# Nanobody substitutions at a glycine-rich site on a YheC/YheD family protein

A glycine, the last of five in a row, marks the site studied here on a YheC/YheD family protein from Paenibacillaceae. Its backbone pairs with CDR3 of the starting binder, a 122-residue nanobody. All structures and effects on binding are computed predictions, not measurements.

Target sequence: MNQPRVSISARRRQRRSNKMLKTSILTGNSFIRAHIPTTRLMTQASLLRMLNLYGMVYIKPKHGSLGRGVIRISKQGTHYTSHAGFRKTTYTSFRALYAAILRRTKRESYIVQRGIRSLRYEGNVYDFRVVVQRSPRGNFEVTGIAARISQDGRVVSNGGGGGAVGGVSDLLTPHQRRIAIPRITKLSLAVMRQVRKYWPSLNEIGLDIALDYDLKPWILEYNTRPDHRMFVLLDERQILARIVHYGARYGRRYRLSLHRR

Starting nanobody: EVQLVESGGGVVQPGGSLRLSCAASGFSISIFTLYWYRQAAGIERELIASIRPADRTKYADSVKGRFTISRDNSENTMYLQMNSLRAEDTGLYYCVKEPEYNSATVEDPLVWGQGTLVTVSS

The two are predicted to dock like this:
Amino acid sequence: MNQPRVSISARRRQRRSNKMLKTSILTGNSFIRAHIPTTRLMTQASLLRMLNLYGMVYIKPKHGSLGRGVIRISKQGTHYTSHAGFRKTTYTSFRALYAAILRRTKRESYIVQRGIRSLRYEGNVYDFRVVVQRSPRGNFEVTGIAARISQDGRVVSNGGGGGAVGGVSDLLTPHQRRIAIPRITKLSLAVMRQVRKYWPSLNEIGLDIALDYDLKPWILEYNTRPDHRMFVLLDERQILARIVHYGARYGRRYRLSLHRR
Amino acid sequence: EVQLVESGGGVVQPGGSLRLSCAASGFSISIFTLYWYRQAAGIERELIASIRPADRTKYADSVKGRFTISRDNSENTMYLQMNSLRAEDTGLYYCVKEPEYNSATVEDPLVWGQGTLVTVSS
């Protein structure tokens, strides 16, 4: 008698990519909740309400990664502007904006998230990829932080659409680092503890964290299978070496090559 | 679309100076790490200088103290000032842009210029 095969990993992987589910997991902790930009399932009503309340929002596929399908939308008076990649379009009414959004998003569910006014470098918005890993001792540590700097004219909420990589010391002064790094670390470790209540076998997580002008960290997204390739681009080679070393202790091998010459 | 065009190479006496330029188009140099490489005949390309965000610079030992990398973000141009030139500095000099961090394509992520020739001879 043949036993049925059960594909638990595919179902868990799909649930891990669900942005609404991922956000709801975090909001169960009040400290973490205070660092999450307001996020709703996108409908015509929720998009309009959030644009009226915050002035700028991001819409993203409910399931997805790597900044795919991210659109920034802003309101200025009665006009609305959408930014997708390098394409900027202005609409004179909300109805015209939403019709265009429906054509672009078709059969895919989207979320809408409050836009955070992030720190800038040379006029470009940047945020941070933060890596939390199980250490060789079994506790969790922040093992890597890298800045993601958006290129002029390109808009993404979490830097996943491309741009340059910078070290923390390139983008933050020593004073800013003394304030911001402990805050990012505390928040990131709290997120890992919270997420592991639902996925207890996780050994690593990647967080996308924006800093506002008060150096408050905001969680834009987290990924349970983070891509570490951007750390190849950091001048501080010891950061990538540590990530790889920790990953090897729990059996992970990473594909990290970005260039061939 | 992304292009790097080097200029300023030429023939110079030992002890002389040259200034190389790298005009960039299709991207803003202000946020990326940029490099100068050189290649002498029959030798592998050598990374000789880099400039990264906050204008932090690094140099190969072979050129340290003699070469200075810089950039002018308003002109979207990188420079290499080469002083106290020696015969062993002869070669093709390339301007190079680091890749974007999330390129998912199979094309080469580094962008190279065509090179400019520097010849140091008496």

Residues are numbered sequentially along each chain, not by an antibody scheme. Each variant carries substitutions in the template, meaning the best binder design up to that point.

## The glycine loop and the CDR2 contacts

If the binder is given F32I, Y101W and L110D, it is predicted to bind the target far worse. In the template, binder Y101 lies against target R148, M230 and the stretch from G162 to V165, sharing a backbone hydrogen bond with that last glycine, G163. Binder F32 in CDR1 covers target Q151, G163 and A164, while L110 in CDR3 meets target R261. The variant cannot be placed reliably, so its contacts offer no explanation, and the template stays.

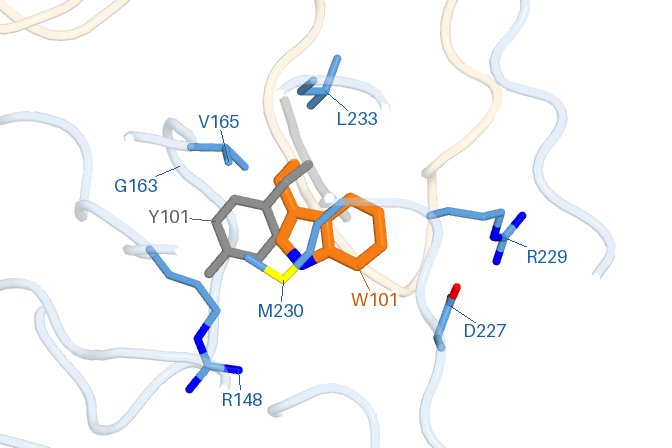
Y101W near target R148, G163, V165 and M230, with the old side chain in gray, the new one in orange and target residues in blue. In every panel, a dashed line is a polar contact in that particular model; a bond that most other predictions lack is treated as absent in the text.

The combination of R52N, Y101F and N102F is predicted to be strongly unfavorable. It removes the CDR2 arginine that forms salt bridges with target D170 and D235, strips the hydroxyl from binder Y101, and adds a ring where binder N102 only grazes the glycine loop. Again no dependable binding geometry emerges, and no single substitution can be blamed.

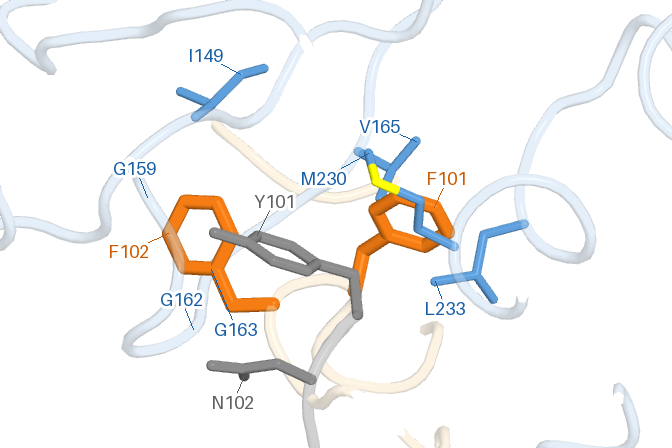
Y101F and N102F, with the variant superimposed on the template's pose, near target G162, G163, V165 and M230.

Relative to the template, A54I is expected to bind worse. This CDR2 position keeps its backbone hydrogen bond to target Y121, and isoleucine adds packing against that residue. However, binder R52 stops packing against target D170, and binder R56 loses a hydrogen bond to target S169. The branched side chain may cost its neighbors more than it contributes.

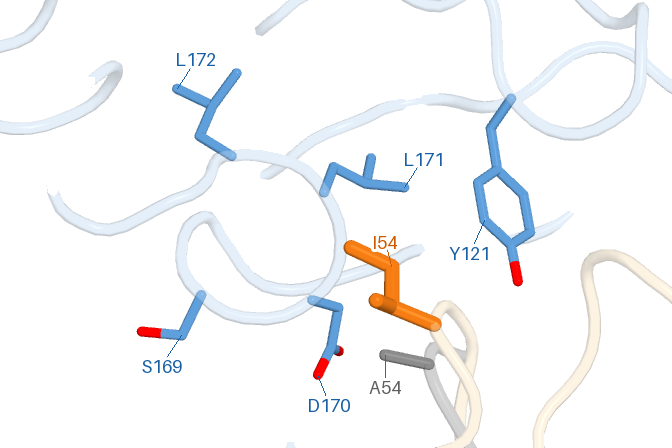
A54I beside target Y121, S169, D170 and L171.

## The base of CDR3

The E98Q variant is predicted to leave the binder better able to bind the target, and it becomes the template. Binder E98 makes only marginal contact with target V165 and L233, whereas glutamine forms a hydrogen bond to the V165 backbone. An amide can donate hydrogen bonds and is cheaper than a carboxylate to withdraw from water, which plausibly suits these nonpolar surroundings. Elsewhere, target D235 loses its salt bridge with binder R52, and its backbone gains a hydrogen bond with binder K58.

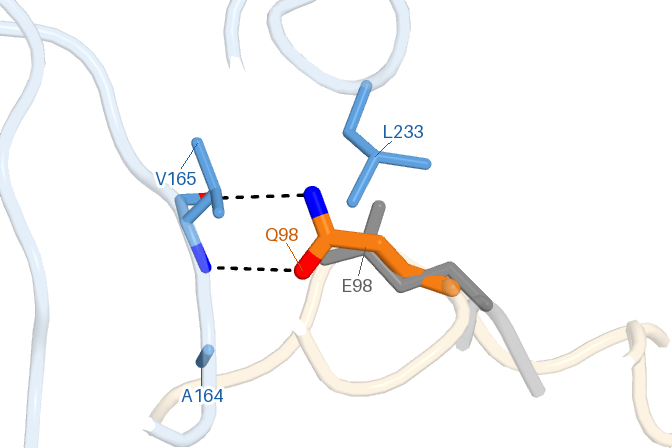
E98Q beside target A164, V165 and L233.

With Q98K and P99N, predicted binding moves downward. Binder K98 trades the bond to target V165 for one to the L233 backbone and forms a salt bridge with target D235. Meanwhile, binder K58 loses its polar bonds to D235, and binder N99 gives up most of proline's contact with target L233. The new lysine may simply take a partner from an existing one, although the loss of proline could matter as much.

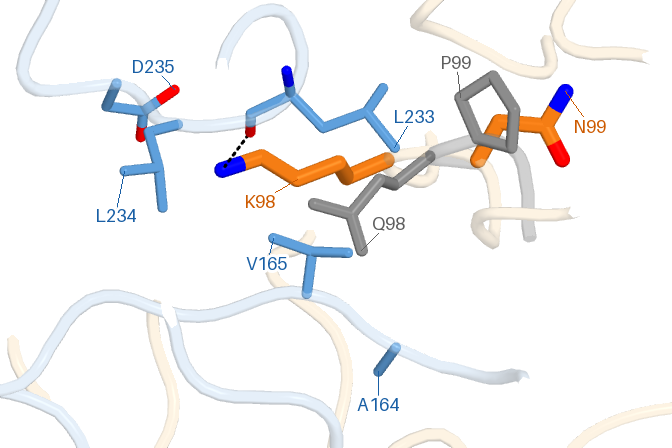
Q98K and P99N near target V165, L233 and D235.

## CDR1 and the surface around target Q151

Introducing I31V and R52S decreases the binder's computed affinity. Binder I31 sits among target Y121, N124, I149, Q151 and A164, and the shorter valine no longer packs against Y121 or Q151. Binder S52 hydrogen-bonds to target D170 but lacks the salt bridges that arginine makes with D170 and E236 in this template. Either loss could account for the decline.

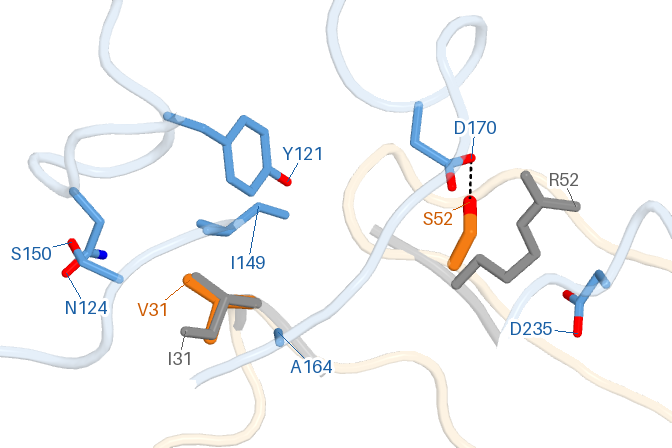
I31V and R52S with target Y121, N124, I149, D170 and D235.

Given F32W and E100P, the binder is predicted to bind better, and both substitutions are carried forward. Tryptophan rests on the same target residues as phenylalanine, Q151, G163 and A164, and its broader ring may cover them more fully. Proline in CDR3 makes little contact and forfeits glutamate's hydrogen bond to target Q151 and salt bridge with target R154. It may compensate by stiffening the loop next to binder Y101, but this variant does not separate the two effects.

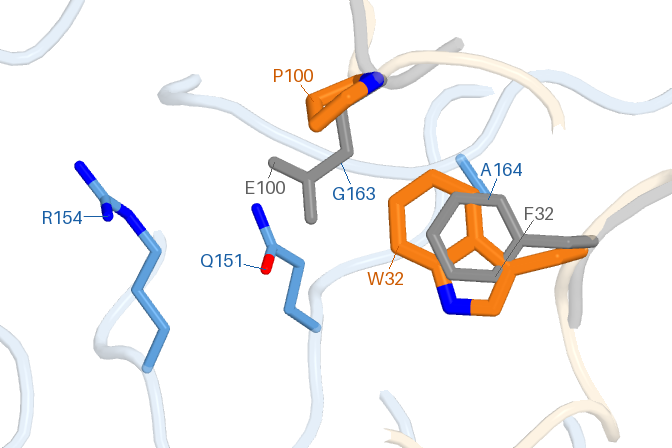
F32W and E100P near target Q151, R154, G163 and A164.

The CDR1 pair S28R and I31F is modeled as unfavorable. Where serine scarcely reaches the target, binder R28 forms a salt bridge with target D152 and hydrogen bonds to N124 and the E122 backbone. Binder F31 keeps all of isoleucine's partners and adds target D152. These gains do not explain the result, although a ring may fit less comfortably and an exposed arginine is costly to immobilize.

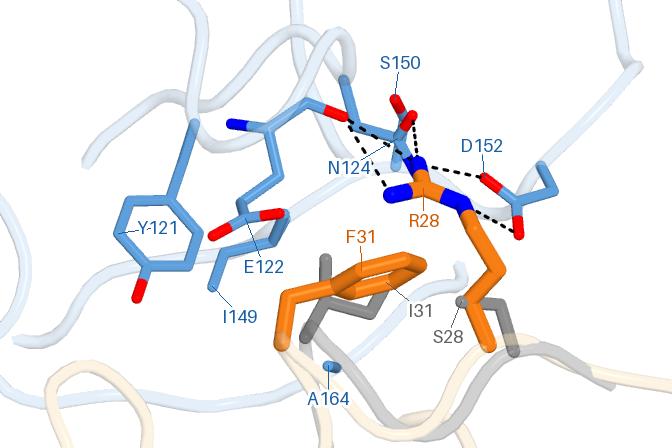
I31F and S28R among target Y121, E122, N124, I149 and D152.

## CDR2 and the patch around target D170

Compared with the template, a variant with A54M, R56K and P100E is predicted to bind far worse. Methionine adds packing against target Y121 and L171, but binder K56 lacks arginine's salt bridge with target D170 and lies close to the positive target R177. The restored binder E100 touches target G163 without recovering its earlier polar bonds. Charge repulsion, bulk at position 54 and a looser CDR3 are all possible causes.

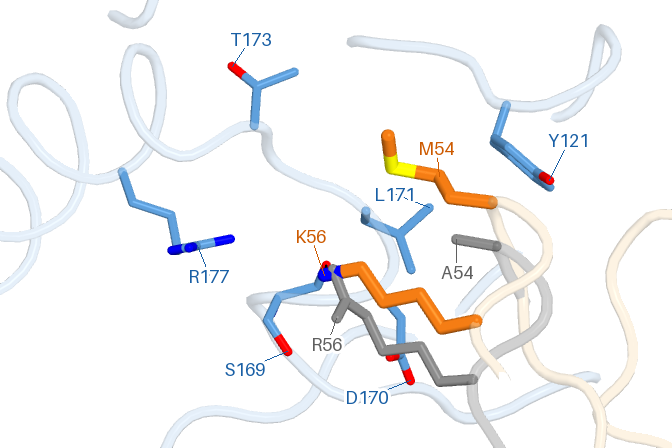
A54M and R56K near target Y121, D170, L171 and R177.

The variant with P53K, P100L and N102Y is expected to be far less able to bind. Binder P53 rests on target Y121, and lysine extends from there to I149, D170 and L171, hydrogen-bonding to the target V165 backbone. Binder L100 and Y102 turn glancing contacts into firmer ones around the glycine loop. Burying a charge among largely nonpolar residues may outweigh these additions, as may the removal of two prolines.

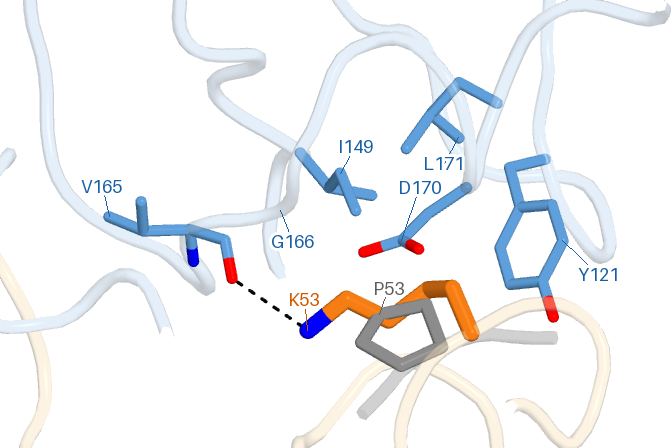
P53K among target Y121, I149, V165, D170 and L171.

## The target helix from R229 to L234

For Y35G, T105L and V106G together, predicted binding falls steeply. All three template residues make only light contact: binder Y35 with target L233, binder T105 with target R229 and R260, and binder V106 with R260. The variant yields no trustworthy pose, so the cause is uncertain. Two new glycines may deprive the binding loops of internal support.

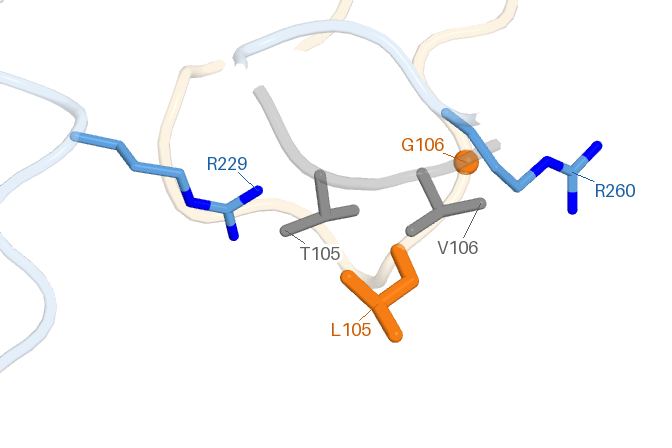
T105L and V106G near target R229 and R260.

Introducing R52Y and T105A leaves predicted affinity about unchanged, and the template is retained. Binder Y52 packs against and hydrogen-bonds to target D235, in place of arginine's salt bridges with D170 and E236. Binder A105, like threonine, only brushes target R229. The salt bridges from position 52 therefore appear replaceable.

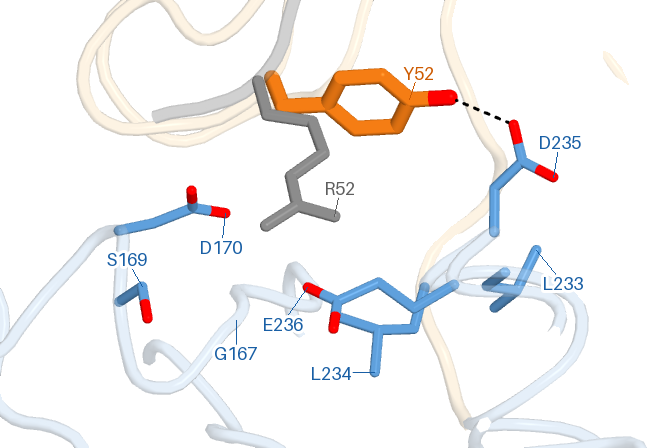
R52Y near target D170, L234, D235 and E236.

If the binder receives R52L, V106L and P109N, it is expected to bind better, and this variant becomes the template. Binder V106 only skims target R260, whereas leucine settles against target R229, L233 and L258. Binder L52 gives up arginine's salt bridges for faint contact with target L234, and position 109 has no persistent target contact before or after. The new hydrophobic packing is a reasonable explanation, though no variant isolates it. Binder Q98 also shifts its hydrogen bond from the backbone of target V165 to that of L233.

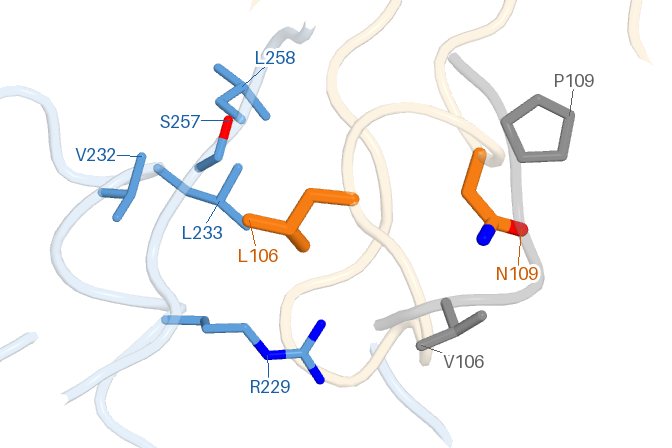
V106L and P109N, with the previous binder superimposed on the new pose, near target R229, L233 and L258.

## The central strands and adjoining loops

The reversion W32F is predicted to be unfavorable. Both rings contact target Q151, G163 and A164, so the difference may lie in how fully they cover this surface, although some CDR2 contacts also rearrange. As a lone substitution, it indicates that tryptophan contributes in its own right, and W32 stays.

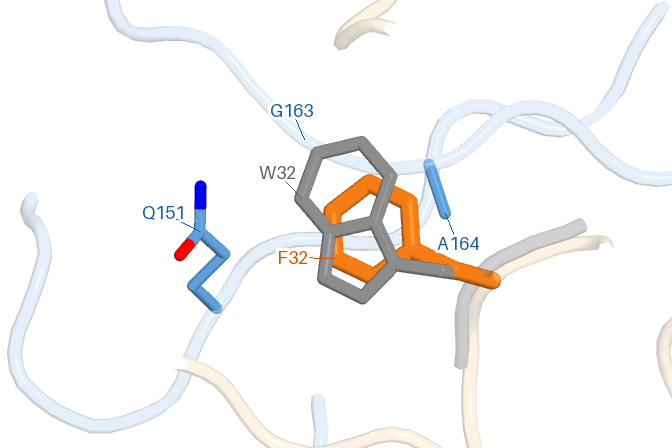
W32F against target Q151, G163 and A164.

Relative to the template, Y101D is predicted to bind far worse. Aspartate preserves the backbone pairing with target G163 and adds hydrogen bonds to the backbone of G162 and G163, but it loses tyrosine's packing against target R148 and V165. The new bonds apparently cannot repay the loss of the ring and the cost of partly burying a charge.

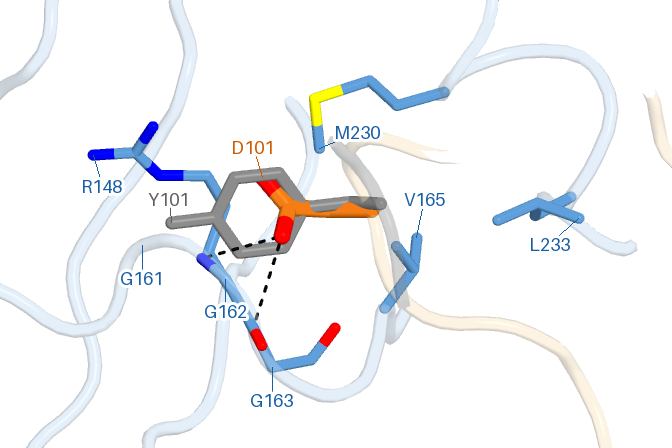
Y101D beside target R148, G162, G163, V165 and M230.

The variant with I31S and Q98M is expected to leave the binder much less able to bind. Serine retains only weak contact with the surface that binder I31 fills around target Y121 and I149. Methionine lies against target A164, V165 and L233 but lacks glutamine's hydrogen bond to the L233 backbone. The result fits a need for nonpolar bulk at position 31, an amide at position 98, or both.

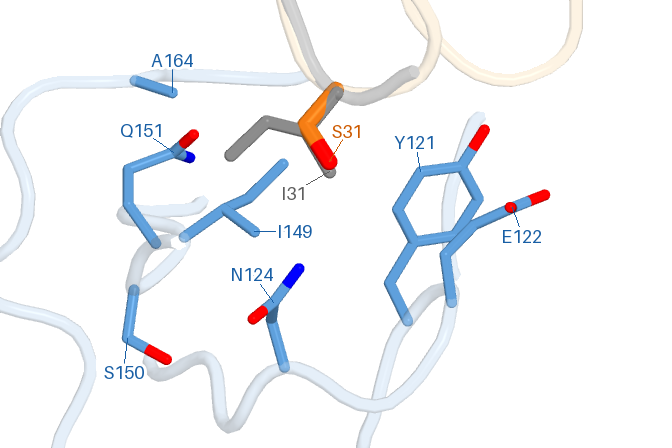
I31S among target Y121, N124, I149, Q151 and A164.

With P53H, predicted binding shows no clear movement, and the template keeps its proline. Histidine maintains contact with target Y121, I149 and G166 and extends to D170 and L171. In exchange, binder I31 loses its packing against target Y121, as does binder A54 against target D170, so gains and losses may cancel. Size alone thus seems an unlikely reason for the earlier result with P53K.

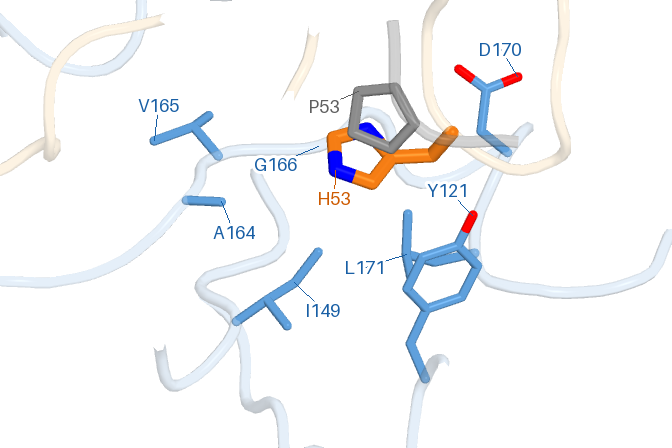
P53H among target Y121, I149, G166, D170 and L171.

## The whole interface

The best design overall carries F32W, R52L, E98Q, E100P, V106L and P109N. It is predicted to bind far better than the starting nanobody, and its interface is modeled with confidence.

Final sequence: EVQLVESGGGVVQPGGSLRLSCAASGFSISIWTLYWYRQAAGIERELIASILPADRTKYADSVKGRFTISRDNSENTMYLQMNSLRAEDTGLYYCVKQPPYNSATLEDNLVWGQGTLVTVSS

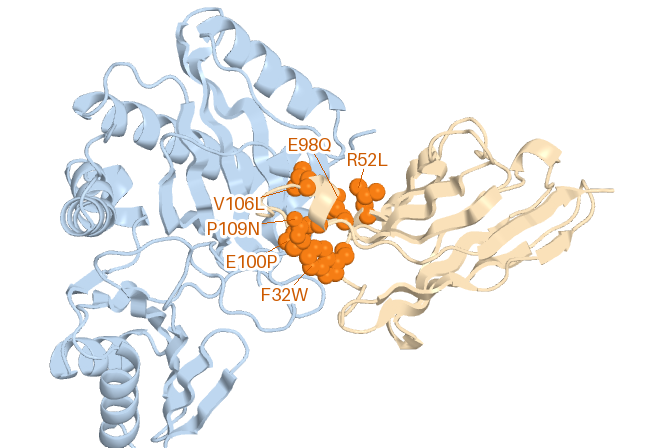
The final complex, with the target in pale blue, the binder in pale orange and side chains that differ from the start as orange spheres.

The predictions favor a binder that covers the target's glycine loop and adjacent strands with large aromatic side chains, tryptophan at position 32 and tyrosine at 101, and places neutral glutamine at 98 within reach of the target backbone. Single substitutions support each of these choices. Evidence from combined substitutions is less direct, and favors isoleucine at 31 against target Y121 and I149, prolines at 99 and 100, and leucine at 106 against target L233 and L258.

In CDR2, the favored design keeps a small residue at 54, with binder R56 and K58 facing the acidic target residues D170, D235 and E236. Position 52 need not be charged, and position 53 accepts histidine as well as proline. The predictions argue against aspartate at 101 and added bulk at 54 and, more tentatively, against lysine at 53, 56 or 98, a smaller or larger side chain at 31, and glycine at 35 or 106. Extra contacts alone are a poor guide on this target, because several variants gain hydrogen bonds or salt bridges and are still predicted to bind worse.